The starting design was an antibody Fv modelled against the gas vesicle synthesis protein GvpO from Clostridium.

Target sequence: MLMVSIINSVNKFFEEVLEEKCRILGVVKDGENWKSICEVQIDPEYTTRKGIGDMVEIYNVYLDDKQEIVGYEVVSTQRRAMENNGFI

Starting design: VH: EVQLVESGGGVVQPGGSLRLSCAASGFDFGFFNVSWIRQAPGKGLEWVSGITSLFGPKYYRDSVKGRFTISRDNSRKTLYLQMNSLRAEDTAVYYCARERKISPGGSPFDYWGQGTTVTVSS VL: DIVMTQTPLSLPVTPGEPASISCRSNQDLVDSDGINNLEWYLQKPGQSPRLLIYKDGIQYSGVPDRFSGSGAGTDFTLRISRVEAEDVGVYYCMQSLQLPPTFGQGTKVDIK

Predicted starting complex, target first:
């Protein structure tokens, strides 16, 4: 229930605010607040076409005790190979 | 549609002041870092100042530090640049620009306004 | 501050032919993730700059496929595989590795 609420909030934030599709890697409690670790694959159509390997950005997303998004940041950019299913 | 619209440019004497505004629309302004970038007549681009999201740090190029103050009002979706003690070398078109995503280092500027012209002349 | 140097400063082009612009930095632009933090912008006549390429040659959304970025460390290249008339303007490289972000002097691309 609470975890589903966090997941929905994070997905909605990425789609509506950041205009990205994310993969949630984890959710951890931080005192009364929450942190979600998320992955966004940078436009695989363009990167494949240009011969630059798969690129992903890793995000920290910060939520308050009401599961509202209060901040985010890109903490890492990584080059990944495409494996089974085409995602990392 | 993401839009940034600058205003407040004009002609001013050396030592004078101007306040630039940048009205943002089409995106959730409070979740993005924004900067002022200028271009002197016939010259290249020069970053001037940046402000992180709500309550975050402000940054300035050395030549404007102490004279310019960047600020934002997220409820009005507006970025400001208060420019004091203006000099001839501050003459430029001033652009408002949005960072693509918040990052601890830097980030590319993916949307730019159309610019507002500041002329500092005797 | 990181100094960015572009060559050439003026580049006359013929439509349909390839073009290349060089950008050199006085510091390595690779971050701790092994990603180069180098951007390319186009400023068409009378317009504000537009992002074309960022980081390790990632094409920004809506940018035509004829634009590509390559290079690493301190030496970078923007290529236009087949120049079109709409590609005229001034191209700038920028480093985004550290504050302040800094630009090259610009390369003016014009039709011969």
């Amino acid at each position: 229930m609470l975890m589903v609420s966090i997941i929905n909030s994070v997905n909605k934030f990425f789609e509506e605010v950041l205009e990205e599709k994310c993969r949630i890697l984890g959710v951890v409690k931080d005192g009364e607040n929450w942190k979600s670790i998320c992955e966004v694959q940078i436009d695989p159509e363009y990167t494949t076409r240009k011969g630059i390997g798969d690129m992903v950005e890793i995000y920290n997303v910060y939520l308050d005790d009401k599961q509202e998004i209060v901040g985010y940041e890109v903490v890492s950019t990584q080059r990944r190979a495409m494996e089974n299913n085409g995602f990392i | 549609e993401v839009q940034l619209v600058e205003s407040g440019g004009g002609v001013v004497q050396p030592g004078g002041s101007l306040r630039l505004s940048c009205a943002a629309s089409g995106f959730d302004f409070g979740f993005f870092n924004v900067s002022w970038i200028r271009q002197a007549p016939g010259k290249g681009l020069e970053w001037v100042s940046g402000i992180t999201s709500l309550f975050g740090p402000k940054y300035y190029r050395d030549s404007v530090k102490g004279r310019f103050t960047i600020s934002r009002d997220n409820s009005r979706k507006t970025l400001y640049l208060q420019m004091n003690s203006l000099r001839a070398e501050d003459t430029a078109v001033y652009y408002c620009a949005r960072e693509r995503k918040i990052s601890p280092g830097g980030s590319p500027f993916d949307y730019w306004g159309q610019g507002t012209t500041v002329t500092v002349s005797s | 501050d990181i100094v960015m140097t572009q060559t050439p400063l003026s580049l006359p082009v013929t439509p349909g032919e390839p073009a290349s612009i060089s950008c050199r930095s006085n510091q390595d632009l690779v971050d701790s993730d092994g990603i180069n933090n180098l951007e390319w912008y186009l400023q068409k006549p009378g317009q504000s700059p537009r992002l074309l390429i960022y980081k390790d040659g990632i094409q920004y959304s809506g940018v035509p496929d004829r634009f590509s970025g390559s290079g690493a460390g301190t030496d970078f290249t923007l290529r236009i595989s087949r120049v079109e008339a709409e590609d005229v303007g001034v191209y700038y490289c920028m480093q985004s590795l550290q504050l302040p972000p800094t630009f090259g002097q610009g390369t003016k691309v014009d039709i011969k």

All structures and outcomes here came from computation rather than measurement, and real binding may differ. Numbering is sequential along each chain; binder residues are marked VH or VL, and unmarked residues are the target's.

CDR-H1 rested on a hydrophobic patch around Phe13, Val17, Ile69 and Tyr72. CDR-H3 ran along the strand bearing Tyr72 and Val74 and formed salt bridges with Glu20 and Glu57. CDR-L1 met Ser76 and Thr77, while CDR-L2 reached Ile42, Tyr46, Met55, Glu57 and Arg79. Framework residue VL Asp65 paired with Arg49.

## VH I102S

The binder was changed by VH I102S, and the predicted result was stronger binding. In CDR-H3, serine kept isoleucine's backbone hydrogen bonds to Tyr72 and Val74 and its packing on Tyr72, but no longer packed on Glu73. Elsewhere, VH Phe31 gained Gly71, and VL Lys55 lost its bonds to Glu57 and Thr77. A small polar side chain may have suited the acidic Glu73 better than a greasy one. This became the working design.

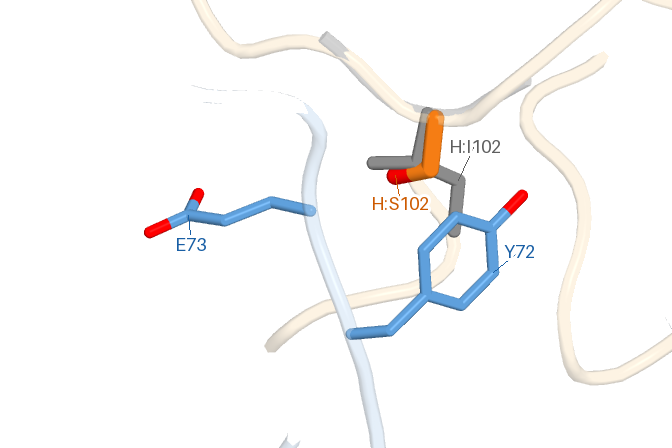
VH I102S beside Tyr72 and Glu73, with the old side chain gray, the new one orange and target residues blue. These views use one predicted model apiece and draw its polar contacts as dashes; some don't hold up in repeat predictions, and the text doesn't count them.

## VL I58K

Consider VL I58K, which was predicted to worsen binding. Isoleucine in CDR-L2 had packed on Ile42 and Met55. Lysine still touched Ile42, hydrogen-bonded to its backbone and formed a salt bridge with Asp43, but left Met55. VL Lys55 also regained its bonds. The added polar contacts apparently did not repay placing a charge on a hydrophobic patch.

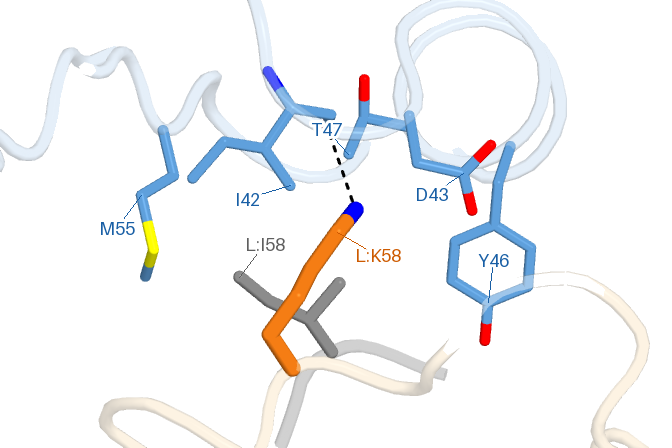
VL I58K with Ile42, Asp43, Tyr46, Thr47 and Met55.

## VH F32Y

Following VH F32Y, the modelled complex showed greatly impaired binding. Both rings at this CDR-H1 position only grazed Val17, Leu18 and Tyr72, so the contacts did not explain the loss. The hydroxyl may have been poorly accommodated in these nonpolar surroundings.

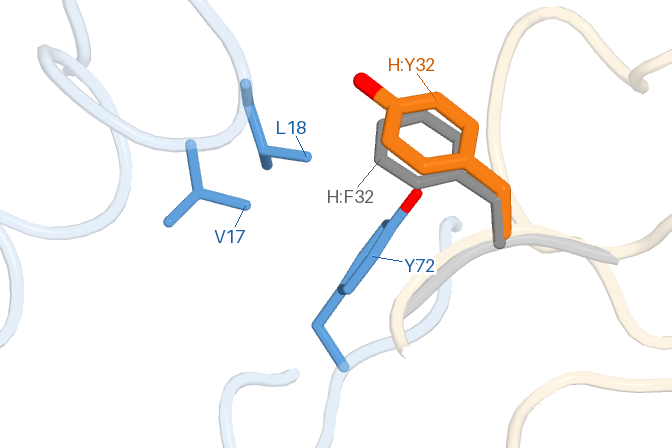
VH F32Y near Val17, Leu18 and Tyr72.

## VH P104F

The substitution VH P104F brought a predicted weakening of binding. Proline had packed on Glu73, which the larger phenylalanine hardly reached. Removing proline may also have loosened CDR-H3.

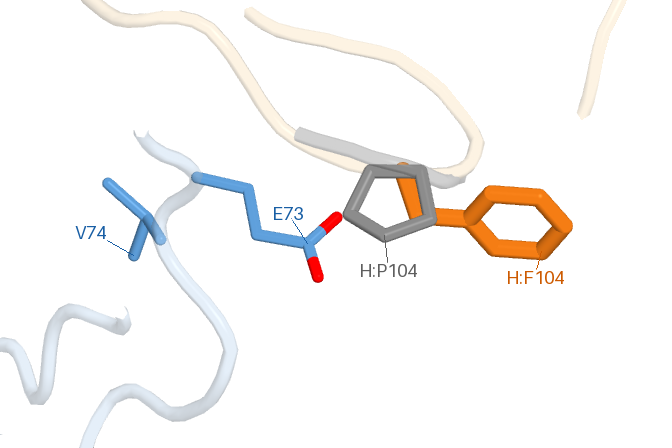
VH P104F near Glu73 and Val74.

## VL I35Y

VL I35Y was expected to make binding much worse. Tyrosine packed on Met55 and Thr77, just as isoleucine had, leaving no clear cause in the contacts. A long, flat ring may have fitted this CDR-L1 site less well than a compact, branched side chain.

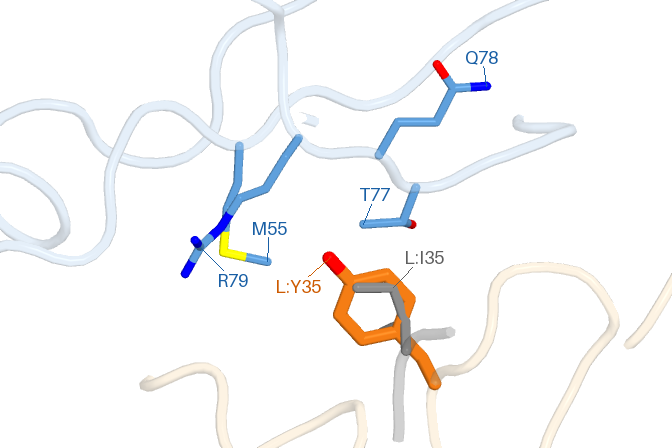
VL I35Y with Met55, Thr77, Gln78 and Arg79.

## VL Q59Y

Following VL Q59Y, predicted binding was essentially unchanged. Glutamine and tyrosine at this CDR-L2 position both packed on Tyr46, and the ring found no further partner. The working design kept glutamine.

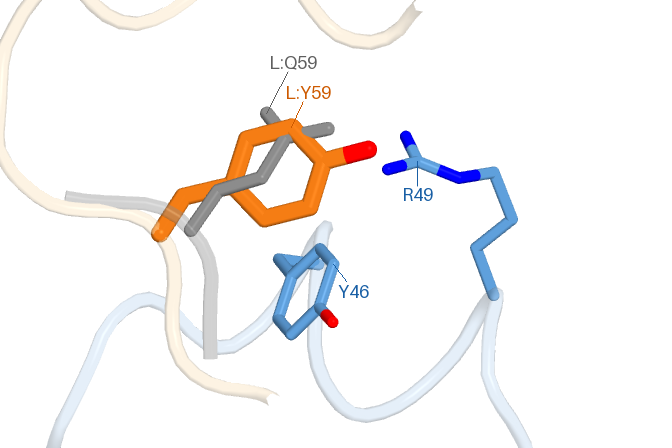
VL Q59Y near Tyr46 and Arg49.

## VH K101R

The binder was changed by VH K101R, and a computed gain in binding followed. Lysine in CDR-H3 had lain against Leu18, Tyr59, Tyr72 and Val74 while pairing with Glu20. Arginine kept all of this and added hydrogen bonds to Tyr59 and the Leu18 backbone, and VH Phe32 now packed on Leu18. The broad guanidinium group probably helped by serving several acceptors at once. The substitution joined the working design.

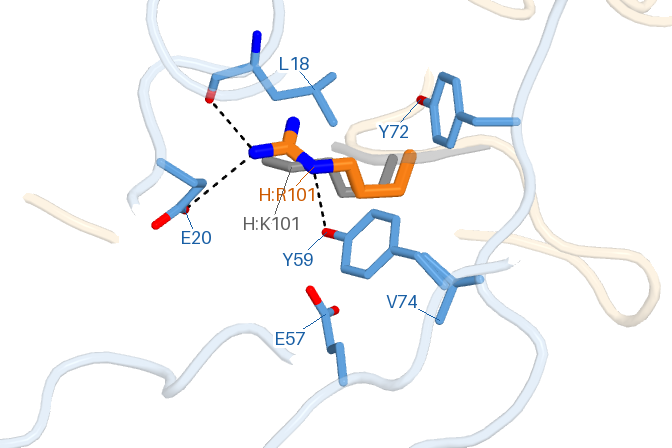
VH K101R among Leu18, Glu20, Glu57, Tyr59, Tyr72 and Val74.

## VH L54F

Consider VH L54F, which tended to worsen binding in the model. Leucine in CDR-H2 had only brushed Gly71, whereas phenylalanine packed on Val70. Meanwhile, VH Phe31 traded Gly71 for Tyr72, suggesting that the new ring gained its contact by disturbing a neighbour.

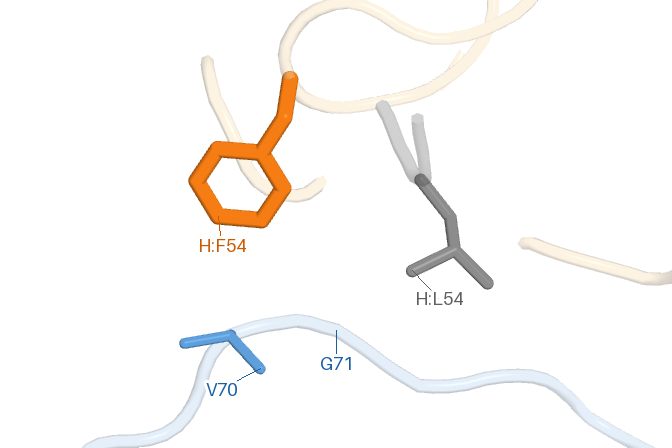
VH L54F near Val70 and Gly71, with the old binder laid onto the new pose.

## VH R101Y

With VH R101Y, the complex showed far weaker predicted binding. Tyrosine hydrogen-bonded to Glu57 and packed on it and Val74, but gave up arginine's contacts with Leu18, Glu20, Tyr59 and Tyr72. VH Arg100 picked up a salt bridge with Glu20, evidently too little compensation. The site appeared to need a long, flexible, positive side chain.

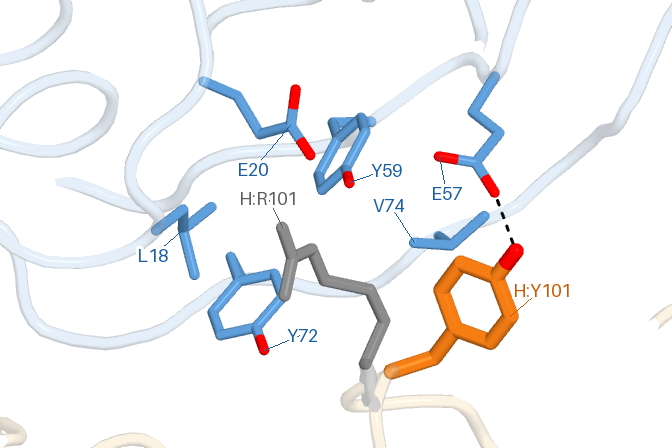
VH R101Y among Leu18, Glu20, Glu57, Tyr59, Tyr72 and Val74.

## VH F32I

The substitution VH F32I led to a large predicted impairment. Phenylalanine had packed on Leu18, while isoleucine merely skimmed Tyr72. VH Leu54 gained Tyr62, Gly71 and Glu73, but VH Phe31 lost Val17, and VL Asp33 lost its packing on Ser76 and its bond to the Thr77 backbone. Since tyrosine had also fared badly, phenylalanine's exact shape may have helped seat the binder.

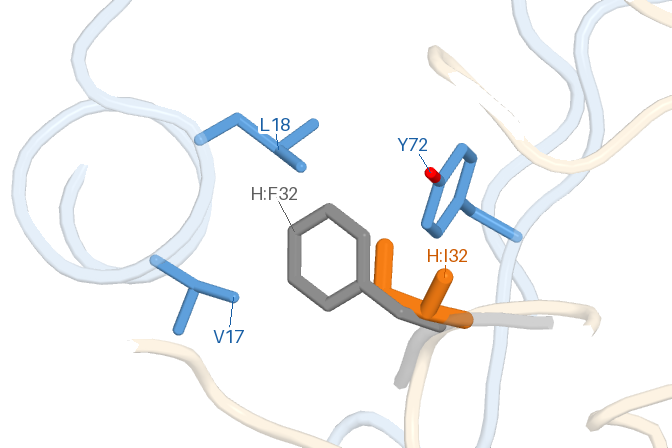
VH F32I near Val17, Leu18 and Tyr72.

## VH P104W

VH P104W was predicted to reduce binding. Proline by then touched Glu73 and Val74 only lightly. The tryptophan backbone hydrogen-bonded to that of Val74, and VH Phe31 gained Tyr72, but the indole found nothing to pack on. As with phenylalanine, losing proline's restraint on the loop was a plausible cost.

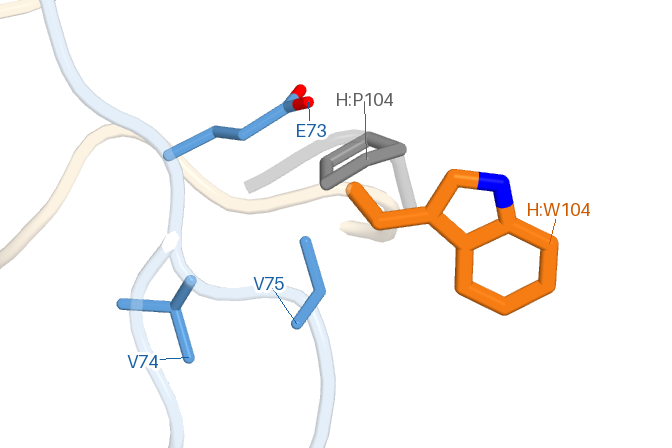
VH P104W beside Glu73, Val74 and Val75.

## VH R100L

Following VH R100L, modelled binding fell sharply. Arginine in CDR-H3 had formed a salt bridge with Glu57, whereas leucine made no lasting contact with the target. VL Lys55 paired with Glu57 instead, but apparently could not stand in for the arginine.

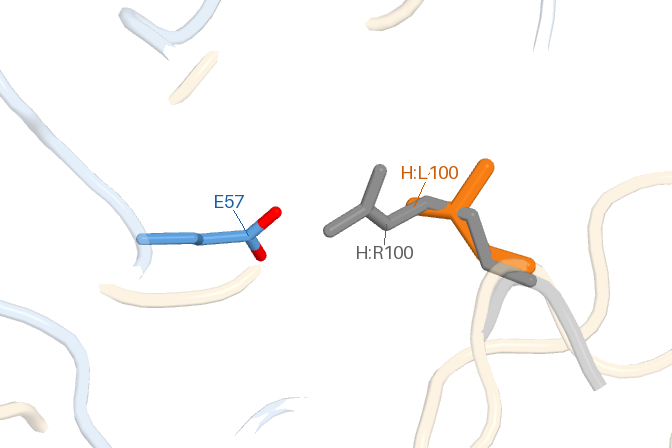
VH R100L near Glu57.

## VH F31V

The binder was changed by VH F31V, with a steep predicted loss of binding. The CDR-H1 ring had packed on Phe13, Val17, Ile69 and Gly71, bridging helix and strand. Valine made only glancing contact with Phe13, Val17 and Tyr72, and was probably too short to cover this hydrophobic patch.

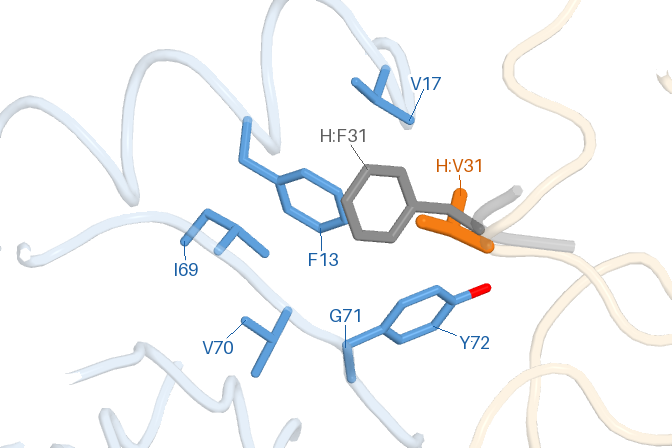
VH F31V with Phe13, Val17, Ile69, Val70, Gly71 and Tyr72.

## VL I58M

Consider VL I58M, which was predicted to improve binding. Methionine kept isoleucine's packing on Ile42 and Met55 and extended it to Tyr46 and Thr47, while VH Leu54 gained Tyr62. Like lysine it offered reach and flexibility, but without a charge, which likely let it fill the patch. It was carried into the working design.

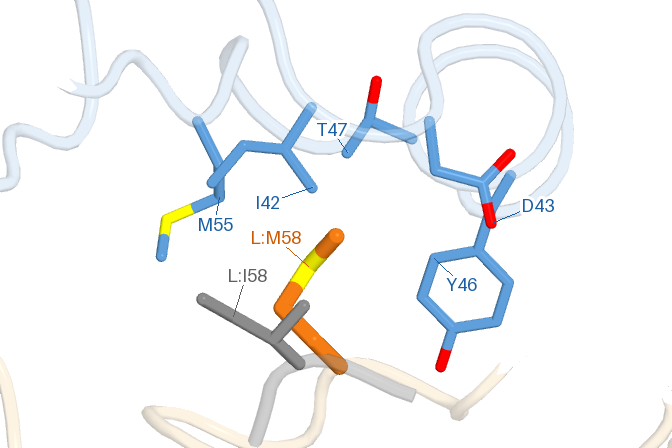
VL I58M with Ile42, Asp43, Tyr46, Thr47 and Met55.

## VL I35P

Following VL I35P, the complex showed much poorer computed binding. Isoleucine had been packing on Met55, Thr77, Gln78 and Arg79; proline touched only Tyr46 and Thr77. Nearby, VL Asp33 lost its hydrogen bonds to Ser76 and Thr77, suggesting that proline had reshaped CDR-L1. New salt bridges, from VH Arg100 to Glu20 and VL Asp56 to Lys50, did not offset this.

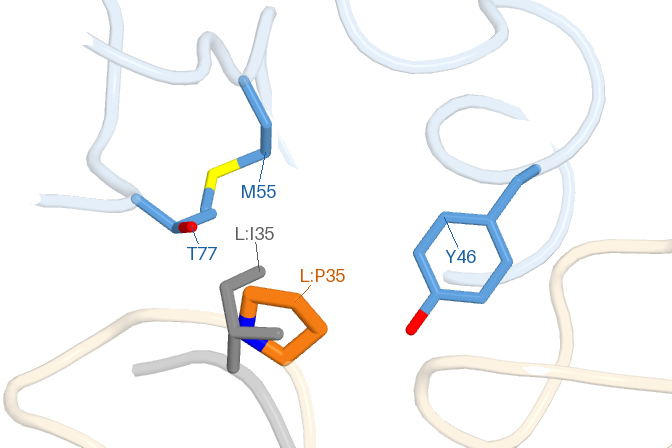
VL I35P near Tyr46, Met55 and Thr77, with the old binder laid onto the new pose.

## VL Q59A

The substitution VL Q59A had no net effect on predicted binding. Alanine still packed on Tyr46, as glutamine and tyrosine had, so the outer part of the side chain seemed to matter little. Glutamine stayed.

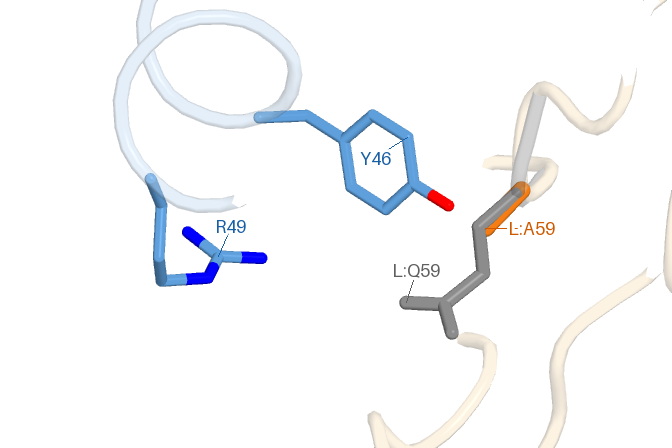
VL Q59A near Tyr46 and Arg49.

## VL D33S

VL D33S was expected to leave binding about the same. Aspartate in CDR-L1 had packed on and hydrogen-bonded to both Ser76 and Thr77. Serine kept only the bond to the Thr77 backbone, while VL Lys55 gained packing on Thr77. A small polar group seemed sufficient, though the variant was not adopted.

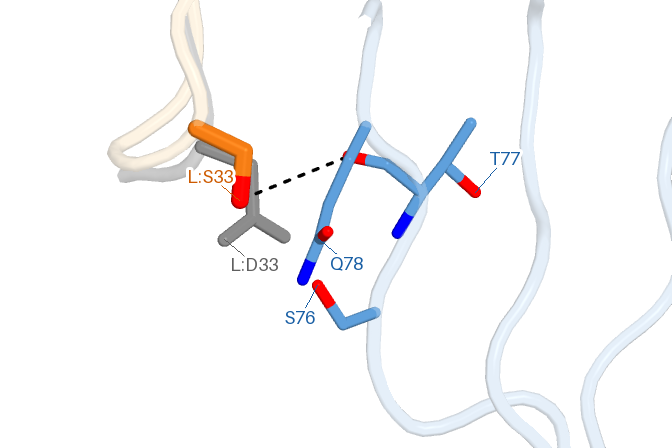
VL D33S beside Ser76, Thr77 and Gln78.

## VL D56E

With VL D56E, the modelled complex showed severely impaired binding. The aspartate's backbone in CDR-L2 had hydrogen-bonded to Arg79; glutamate instead bonded to Tyr46 and paired with Lys50. VL Gly57 lost its backbone bond to Tyr46, VL Met58 lost Thr47, and VL Ile35 lost Met55. The charge was the same, so the extra length probably unsettled the surrounding fit.

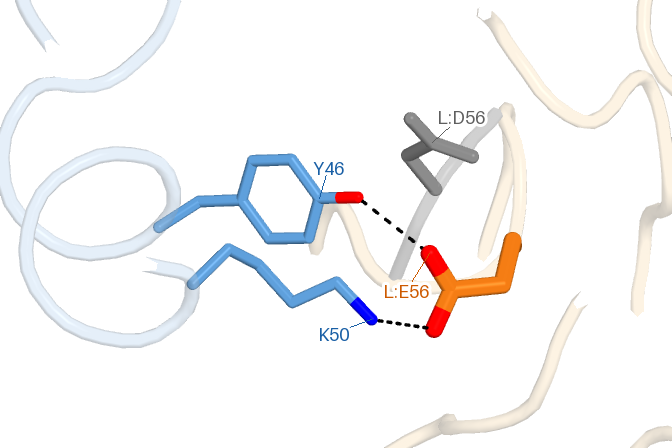
VL D56E near Tyr46 and Lys50, with the old binder laid onto the new pose.

## What the target wanted

The best design combined VH I102S, VH K101R and VL I58M. It had a confidently modelled interface and was predicted to bind far better than the start.

Final design: VH: EVQLVESGGGVVQPGGSLRLSCAASGFDFGFFNVSWIRQAPGKGLEWVSGITSLFGPKYYRDSVKGRFTISRDNSRKTLYLQMNSLRAEDTAVYYCARERRSSPGGSPFDYWGQGTTVTVSS VL: DIVMTQTPLSLPVTPGEPASISCRSNQDLVDSDGINNLEWYLQKPGQSPRLLIYKDGMQYSGVPDRFSGSGAGTDFTLRISRVEAEDVGVYYCMQSLQLPPTFGQGTKVDIK

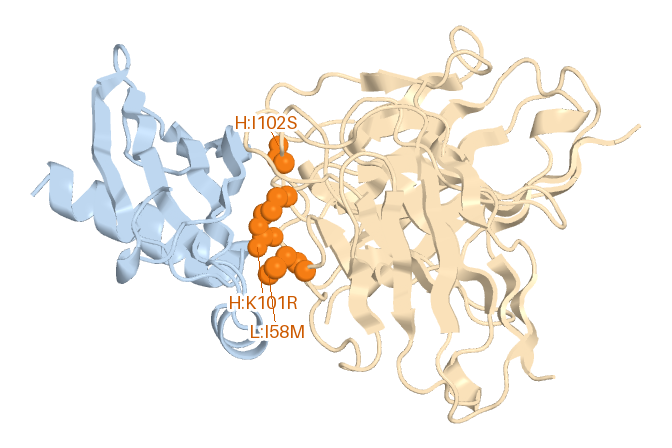
The whole final complex, with the target pale blue, the binder pale orange and side chains differing from the start as orange spheres.

On the VH side, the predictions favored phenylalanine at 31 and 32 against the hydrophobic surface around Phe13, Val17 and Leu18. They favored arginine at 100 for Glu57 and at 101 for Glu20, Tyr59 and the Leu18 backbone. Serine was preferred to isoleucine at 102, where the backbone bonded to the target strand.

On the VL side, they favored isoleucine at 35 and a flexible, uncharged methionine at 58, both packing on Met55, with the short aspartate at 56. VL 59 tolerated small and large side chains, and VL 33 accepted serine.

The predictions argued against removing the CDR-H3 positive charges, altering either CDR-H1 phenylalanine, putting proline at VL 35 or placing a charge at VL 58. Larger aromatics at VH 54, VH 104 and VL 35 also fared worse, and a new salt bridge was no assurance of a gain when existing packing was lost.